# Mutating a nanobody against a YjbQ family protein

Target, a YjbQ family protein: MSRVGYGRSRRRRRSGSGYNTRVQETLRVRTRKKYEVLDLTREVAAVVGRARVGEGLCTVFVRHATAAIVINENADAGVRADIVAALDKLFPEGVWEHDRVDDNGAAHLKAAFLGPSESVPVRDGRLALGTWQGIALVECDGPREREVLVDVRA

Starting nanobody, numbered sequentially along its chain: QVQLQESGGGLVQAGGSLRLSCAASGRTLDSYVMGWFRQAPGKEREFVAAIKWRNGNTKYVDSVKGRFTISRDNSKNTVYLEMNSLKPEDTAVYYCGARDRSSGYPLYPEFYDYWGQGTQVTVSS

The predicted pose of the binder on its target:
């Protein structure tokens, strides 16, 4: 036994083949509204495809305090509208301590409660999303240019 | 390995109806999502409708909701698109696509593994 965990059912590992241990790319996304839900599934899937990671994990992280990443049924306009409406109901404008600093306290809370990242398994070189799942950026304080890091690891 | 053949396209006046068929061969479709896409000249291929074979769950683009119905017939290994209340903007080549459900998101053509050759639908005003 010269290799831990190689499993005899697998053929010998092929060196130099078409996959990597880790790839990171930054997506630059321009939002056009104060609040919006933007589908990034196509862009993230393209990064995963270029990464040539067969089995692994894809993490999507927005590098901003007032935007968030969610995985949901982004293709449904109703779901997108409901996300915005629910956040508005939970976090009304103008009543937060941070408003005294930047007048955007609601944006910070919306983003904090949704979270800045999501992770998706990679299987057979593809995102292992369910049939109706997509990856979305939720803009909570736009319009702005947002940086979204896509990190794909074996 | 999965072969798809569309049929049922043609010329129809606005307000009319057509039924498209997509016959599949090669493998059972139990793990597949079947989709209809359309492409007008000079435009990208766009999503119309999808059905998850195993449970019959469907998704439609908003512009066709209430007018189009996707369905399947397991005994014939065939997917249908019933198109009612047709409008000139529905004019396109309609393509049937198939993909393994492990691929996820059904709205984009690059996630589909197999395609038919397409059938033309023309809606005259």
């Amino acid at each position: 036994m010269s290799r831990v965990g190689y499993g005899r059912s697998r053929r010998r590992r092929r060196s130099g083949s078409g996959y990597n241990t880790r790839v990171q790319e930054t997506l630059r996304v321009r939002t056009r509204k104060k609040y919006e839900v933007l589908d990034l599934t196509r862009e993230v899937a393209a990064v995963v495809g270029r990464a040539r990671v067969g089995e692994g994990l894809c993490t999507v992280f927005v590098r901003h305090a007032t935007a968030a990443i969610v995985i949901n049924e982004n293709a449904d306009a109703g779901v997108r509208a409901d996300i915005v409406a629910a956040l508005d109901k939970l976090f009304p404008e103008g009543v937060w301590e941070h408003d005294r600093v930047d007048d955007n306290g609601a944006a910070h809370l919306k983003a904090a409660f949704l979270g800045p990242s999501e992770s998706v398994p990679v299987r057979d070189g593809r995102l292992a999303l369910g049939t109706w799942q997509g990856i979305a950026l939720v803009e909570c304080d736009g319009p702005r240019e947002r940086e979204v890091l896509v990190d794909v690891r074996a | 390995q999965v072969q798809l053949q569309e049929s049922g396209g043609g010329l129809v006046q606005a307000g009319g109806s057509l039924r498209l068929s997509c016959a599949a061969s090669g493998r059972t479709l139990d793990s597949y999502v079947m989709g209809w896409f359309r492409q007008a000249p000079g435009k990208e291929r766009e999503f119309v409708a999808a059905i998850k074979w195993r449970n019959g769950n469907t998704k439609y683009v908003d512009s066709v909701k209430g007018r189009f119905t996707i369905s399947r017939d397991n005994s014939k290994n065939t997917v249908y698109l019933e198109m009612n209340s047709l409008k000139p903007e529905d004019t396109a080549v309609y393509y049937c696509g198939a993909r393994d459900r492990s691929s996820g998101y059904p709205l984009y053509p690059e996630f589909y593994d197999y395609w038919g050759q397409g059938t033309q639908v023309t809606v005259s005003s």

All structures and binding outcomes here were computed, not measured.

## Ala50→Ile, Asn57→Tyr and Tyr108→Trp

In the nanobody's CDR2, Ala50 rested against target Trp132 and Asn57 grazed it. In CDR3, Tyr108 hydrogen-bonded to target Asp39 and lay against Arg42. Mutating all three was predicted to weaken binding, so the starting design remained the template. The candidate had no reliable placement on the target. Each replacement was bulkier, which suggested crowding but singled out no mutation.

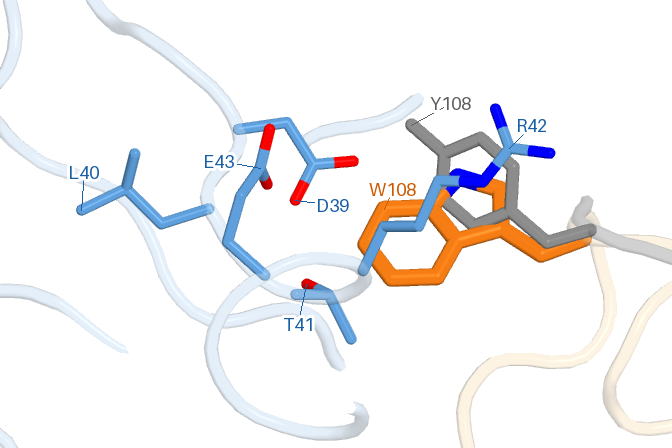
Tyr108→Trp overlaid on the template's pose near target Asp39 and Arg42, with the old side chain gray, the new one orange and target residues blue. Dashes in these pictures mark polar contacts in a single prediction; some don't hold up in repeat predictions, and the text doesn't count them.

## Thr58→Leu, Tyr105→Met and Asp113→Leu

Thr58 in CDR2 brushed target Trp132. In CDR3, Asp113 formed a salt bridge with target Arg126, while Tyr105 hydrogen-bonded to Asp39 and the Ala75 backbone and nestled among Thr41, Trp132, Gln133 and Gly134. This candidate scored below the template, and its pose was uncertain. Losing the tyrosine's ring and hydroxyl, or the aspartate's charge, could have been responsible.

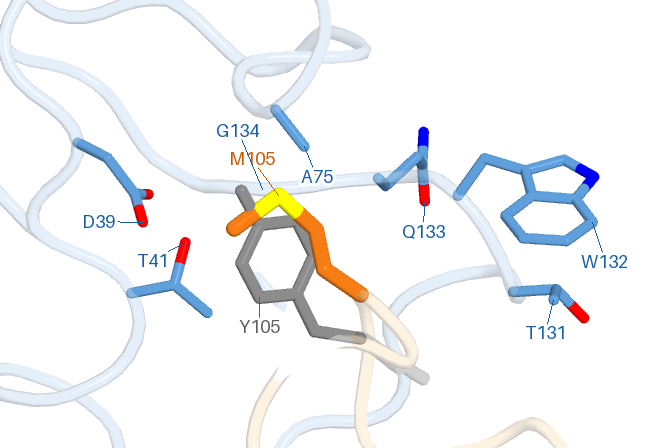
Tyr105→Met among target Asp39, Thr41, Ala75 and Trp132.

## Thr58→Ala, Gly104→Ser and Glu110→Gln

Besides Thr58 at the edge of target Trp132, this candidate changed two CDR3 residues: Gly104, which skimmed the target's Leu129–Thr131 loop, and Glu110, which paired with Arg42. The combination was predicted to be deleterious and gave no dependable pose. Glutamine cannot form a salt bridge, and serine may have fitted poorly in glycine's place.

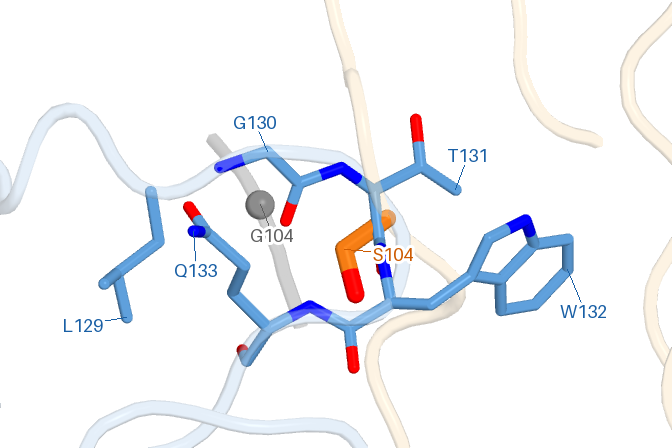
Gly104→Ser overlaid on the template's pose beside target Leu129, Gly130 and Thr131.

## Tyr105→Asp

Here only nanobody Tyr105 changed, the ring lying between target Asp39, Ala75 and Trp132. By the model, the candidate was less likely to bind, and it could not be placed with confidence. A shorter side chain probably left this space underfilled, and its negative charge may have repelled Asp39.

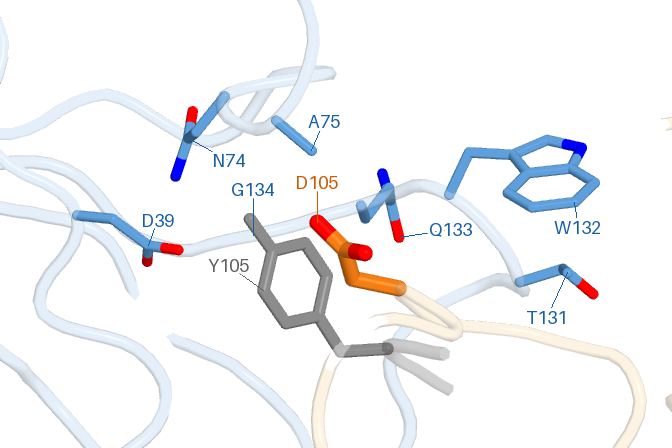
Tyr105→Asp overlaid on the template's pose near target Asp39, Ala75 and Trp132.

## Ser102→Asp, Gly104→Thr and Glu110→Tyr

In CDR3, Ser102 and Gly104 made glancing contact along target Leu127–Thr131, and Glu110 offset the charge of Arg42. These mutations were together predicted to be harmful, with no clear binding arrangement. Once again a side chain had been added at 104 and a salt bridge removed at 110, and their effects could not be separated.

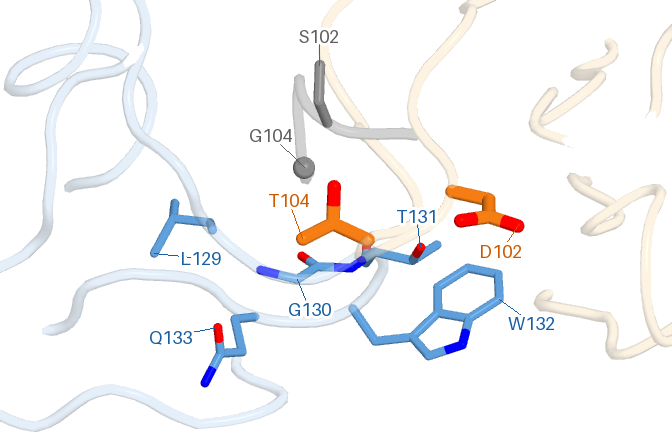
Gly104→Thr and Ser102→Asp overlaid on the template's pose along target Leu129–Gln133.

## Tyr105→Trp, Pro106→Asn and Asp113→Asn

Beside nanobody Tyr105 and its bond to target Asp39, Pro106 leaned on Thr131 and Trp132. Asp113 paired with target Arg126. The candidate scored below the template and lacked a trustworthy pose. Tryptophan kept an aromatic ring but not the hydroxyl, while the asparagines gave up proline's rigidity and aspartate's charge. Any of these might have mattered.

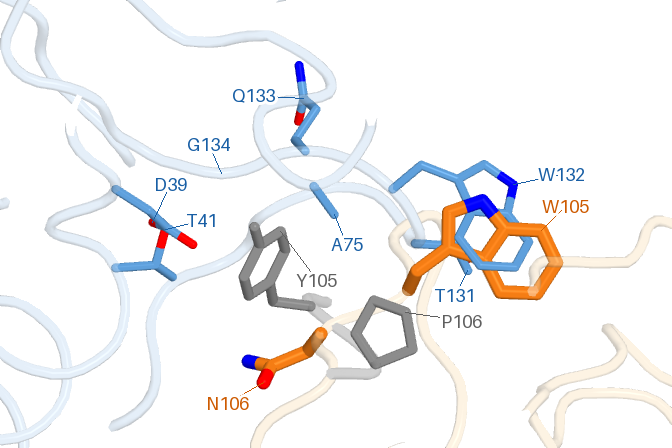
Tyr105→Trp and Pro106→Asn overlaid on the template's pose near target Asp39, Thr131 and Trp132.

## Ala50→Val

The methyl group of nanobody Ala50 touched target Trp132. Valine alone was predicted to weaken binding and left the pose unresolved. Together with the earlier isoleucine candidate, this suggested little room for a branched side chain there.

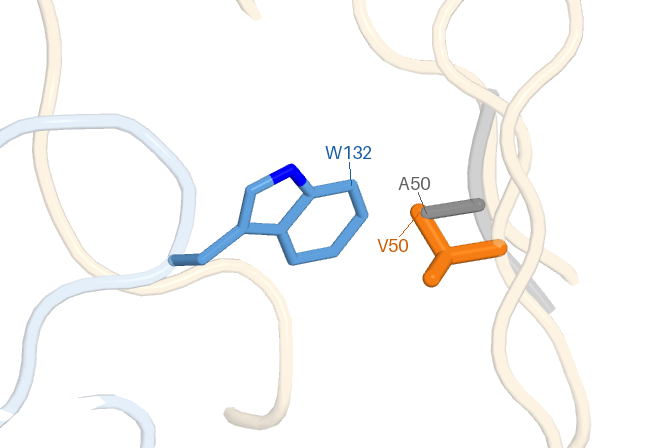
Ala50→Val beside target Trp132.

## Leu107→Tyr

Leu107 in CDR3 contacted only target Ala75. This mutation was predicted to strengthen binding greatly, and the candidate became the template. Tyrosine kept the Ala75 contact and also reached Trp132, so its broad ring probably covered nonpolar surface that leucine had missed. Elsewhere in the nanobody, Phe111 traded target Thr41 for Arg42, and Tyr108 lost its hydrogen bond to Asp39.

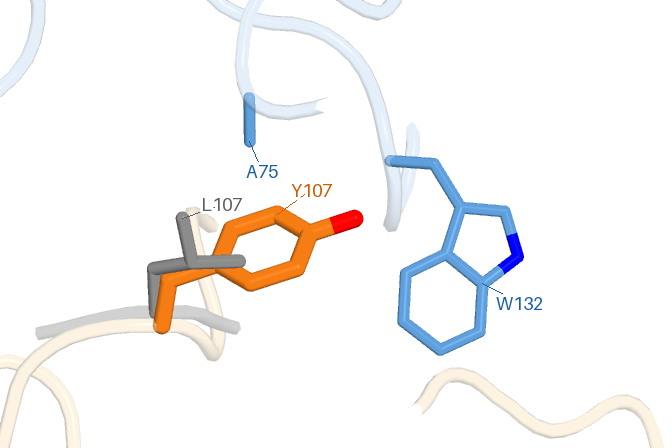
Leu107→Tyr with target Ala75 and Trp132.

## Ala50→Pro, Gly104→Ser and Tyr105→Asn

In the new template, Ala50 still met target Trp132, Gly104 skirted Leu129–Thr131, and Tyr105 bonded to Asp39 while touching Thr41, Gln133 and Gly134. The candidate scored far below the template, without a credible pose. Asparagine could not match the tyrosine's reach, and proline may have distorted the strand at 50, but no one cause was isolated.

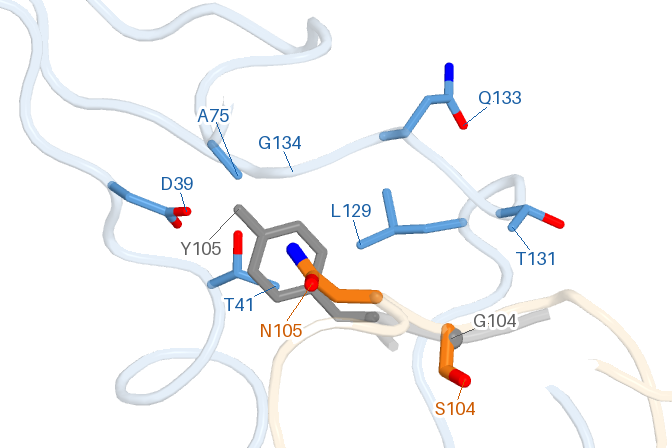
Tyr105→Asn and Gly104→Ser near target Asp39, Thr41, Leu129 and Thr131.

## Lys59→Trp, Arg101→Asn and Glu110→Pro

Lys59 in CDR2 formed a salt bridge with target Glu73 and lay along Trp132. In CDR3, Arg101 had no consistent partner, and Glu110 paired with target Arg42. The set was predicted to be strongly deleterious, and no convincing complex emerged. Removing both charge pairs was a plausible cause, as was stiffening CDR3 with proline.

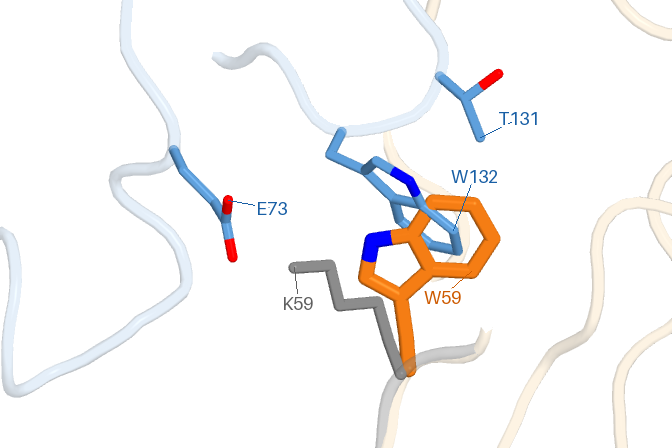
Lys59→Trp overlaid on the template's pose near target Glu73 and Trp132.

## Gly104→Asp

Nanobody Gly104 made only light contact with target Leu129, Gly130 and Thr131. With aspartate as the sole change, the candidate was much less likely to bind, by the model, and its placement was unreliable. Serine and threonine had also appeared only in lower-scoring candidates. This position may therefore have needed glycine's small size or backbone flexibility.

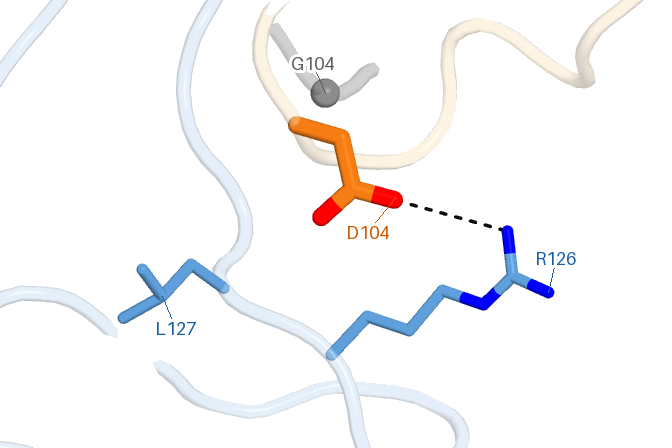
Gly104→Asp with target Arg126 and Leu127.

## Tyr107→Lys

The template's Tyr107 spanned target Ala75 and Trp132. Lysine was predicted to be very harmful and yielded no firm pose. A thin, charged chain presumably suited this nonpolar patch poorly, whereas leucine had covered part of it and tyrosine more.

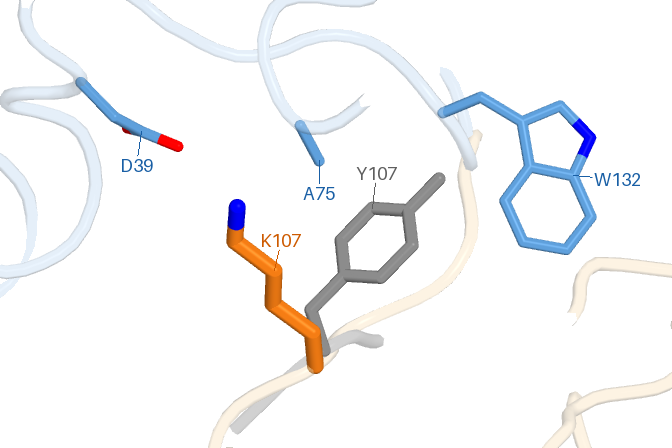
Tyr107→Lys overlaid on the template's pose near target Asp39, Ala75 and Trp132.

## Ser103→Phe

Ser103 in CDR3 had hydrogen-bonded to target Arg126 at the start, but in this template it merely brushed Leu129. The candidate scored above the template and replaced it. Phenylalanine settled against target Arg123 and Arg126, probably because aromatic rings pair well with arginine's flat, charged end and its hydrocarbon stem. Nanobody Tyr105 also gained a backbone-to-backbone hydrogen bond with target Thr131, while Pro106 lost contact with that residue.

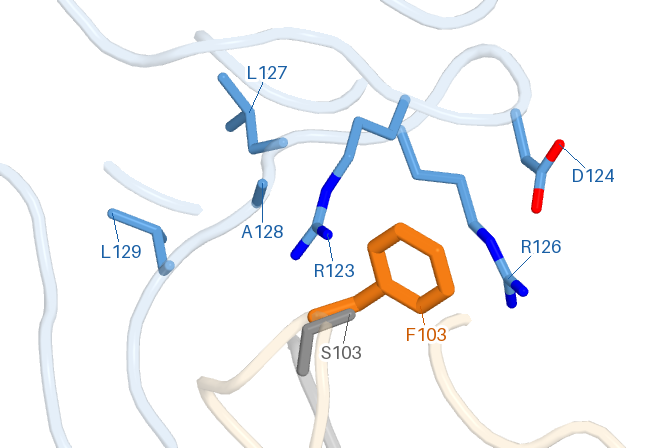
Ser103→Phe with target Arg123, Arg126 and Leu129.

## Tyr108→Asn

Nanobody Tyr108 now rested against Arg42 on a target helix. Asparagine was predicted to weaken binding sharply, leaving the pose in doubt. Losing the ring's contact with arginine was a likely reason. The earlier tryptophan candidate had also scored lower, though with other mutations, so there was no evidence that another ring would serve.

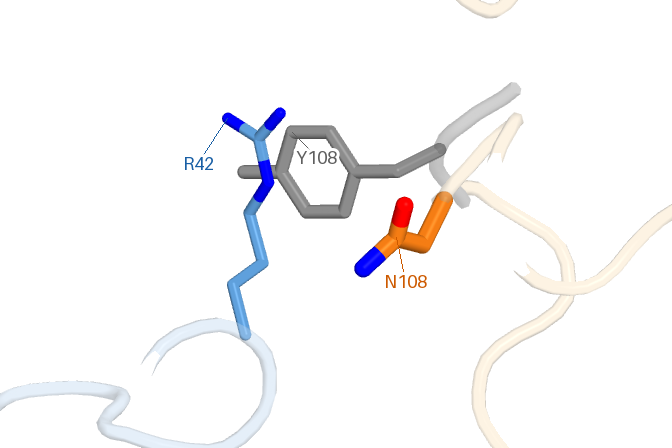
Tyr108→Asn overlaid on the template's pose beside target Arg42.

## Asn57→Ser, Arg101→Phe and Ser102→Asn

All three nanobody residues made only marginal contacts: Asn57 with target Trp132, Arg101 with Leu129 and Thr131, and Ser102 with Ala128 and Leu129. The combination was predicted to be beneficial and was carried forward. Ser57 hydrogen-bonded to Trp132 and Phe101 pressed against Thr131, while Asn102 stayed peripheral. Nanobody Tyr108 regained its bond to target Asp39, and Glu110 added close contact to its salt bridge with Arg42. Firmer contacts probably helped, but no single mutation could be credited.

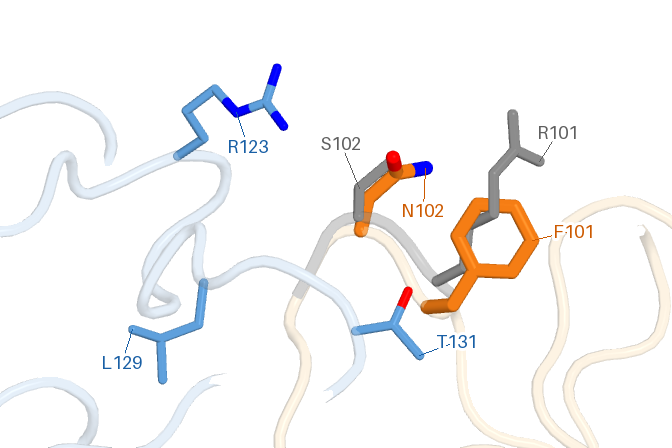
Arg101→Phe and Ser102→Asn near target Arg123, Leu129 and Thr131.

## The final design and what the target favors

The best design carried Asn57→Ser, Arg101→Phe, Ser102→Asn, Ser103→Phe and Leu107→Tyr. It scored far above the starting nanobody, with a confidently predicted interface.

Final sequence: QVQLQESGGGLVQAGGSLRLSCAASGRTLDSYVMGWFRQAPGKEREFVAAIKWRNGSTKYVDSVKGRFTISRDNSKNTVYLEMNSLKPEDTAVYYCGARDFNFGYPYYPEFYDYWGQGTQVTVSS

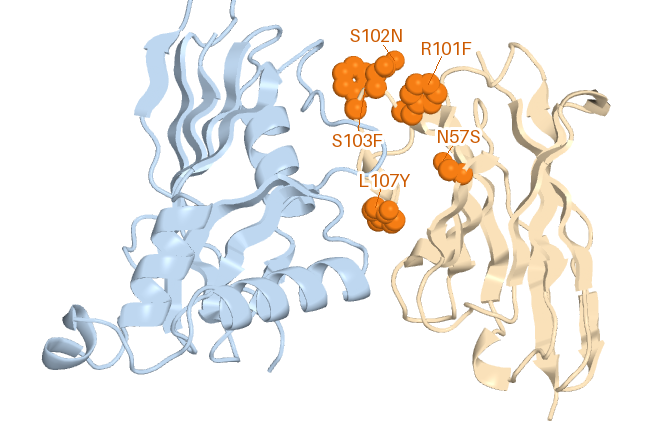
The final complex, with the target pale blue, the nanobody pale orange and mutated side chains as orange spheres.

The predictions favored an aromatic-rich CDR3. Single mutations supported Tyr105 beside target Asp39, Tyr107 across Ala75 and Trp132, Tyr108 against Arg42, and Phe103 against Arg123 and Arg126. They also favored keeping the nanobody small at Ala50, next to target Trp132, and at Gly104, whose backbone ultimately hydrogen-bonded to that of Leu129.

Salt bridges joined nanobody Lys59, Glu110 and Asp113 to target Glu73, Arg42 and Arg126, respectively. Every candidate that removed one scored lower, although always alongside other mutations. Ser57 and Phe101 were likewise supported only as part of a group.

By the model, a binder should avoid short or charged replacements for the CDR3 tyrosines, added bulk at 50 or 104, and the loss of its charge pairs.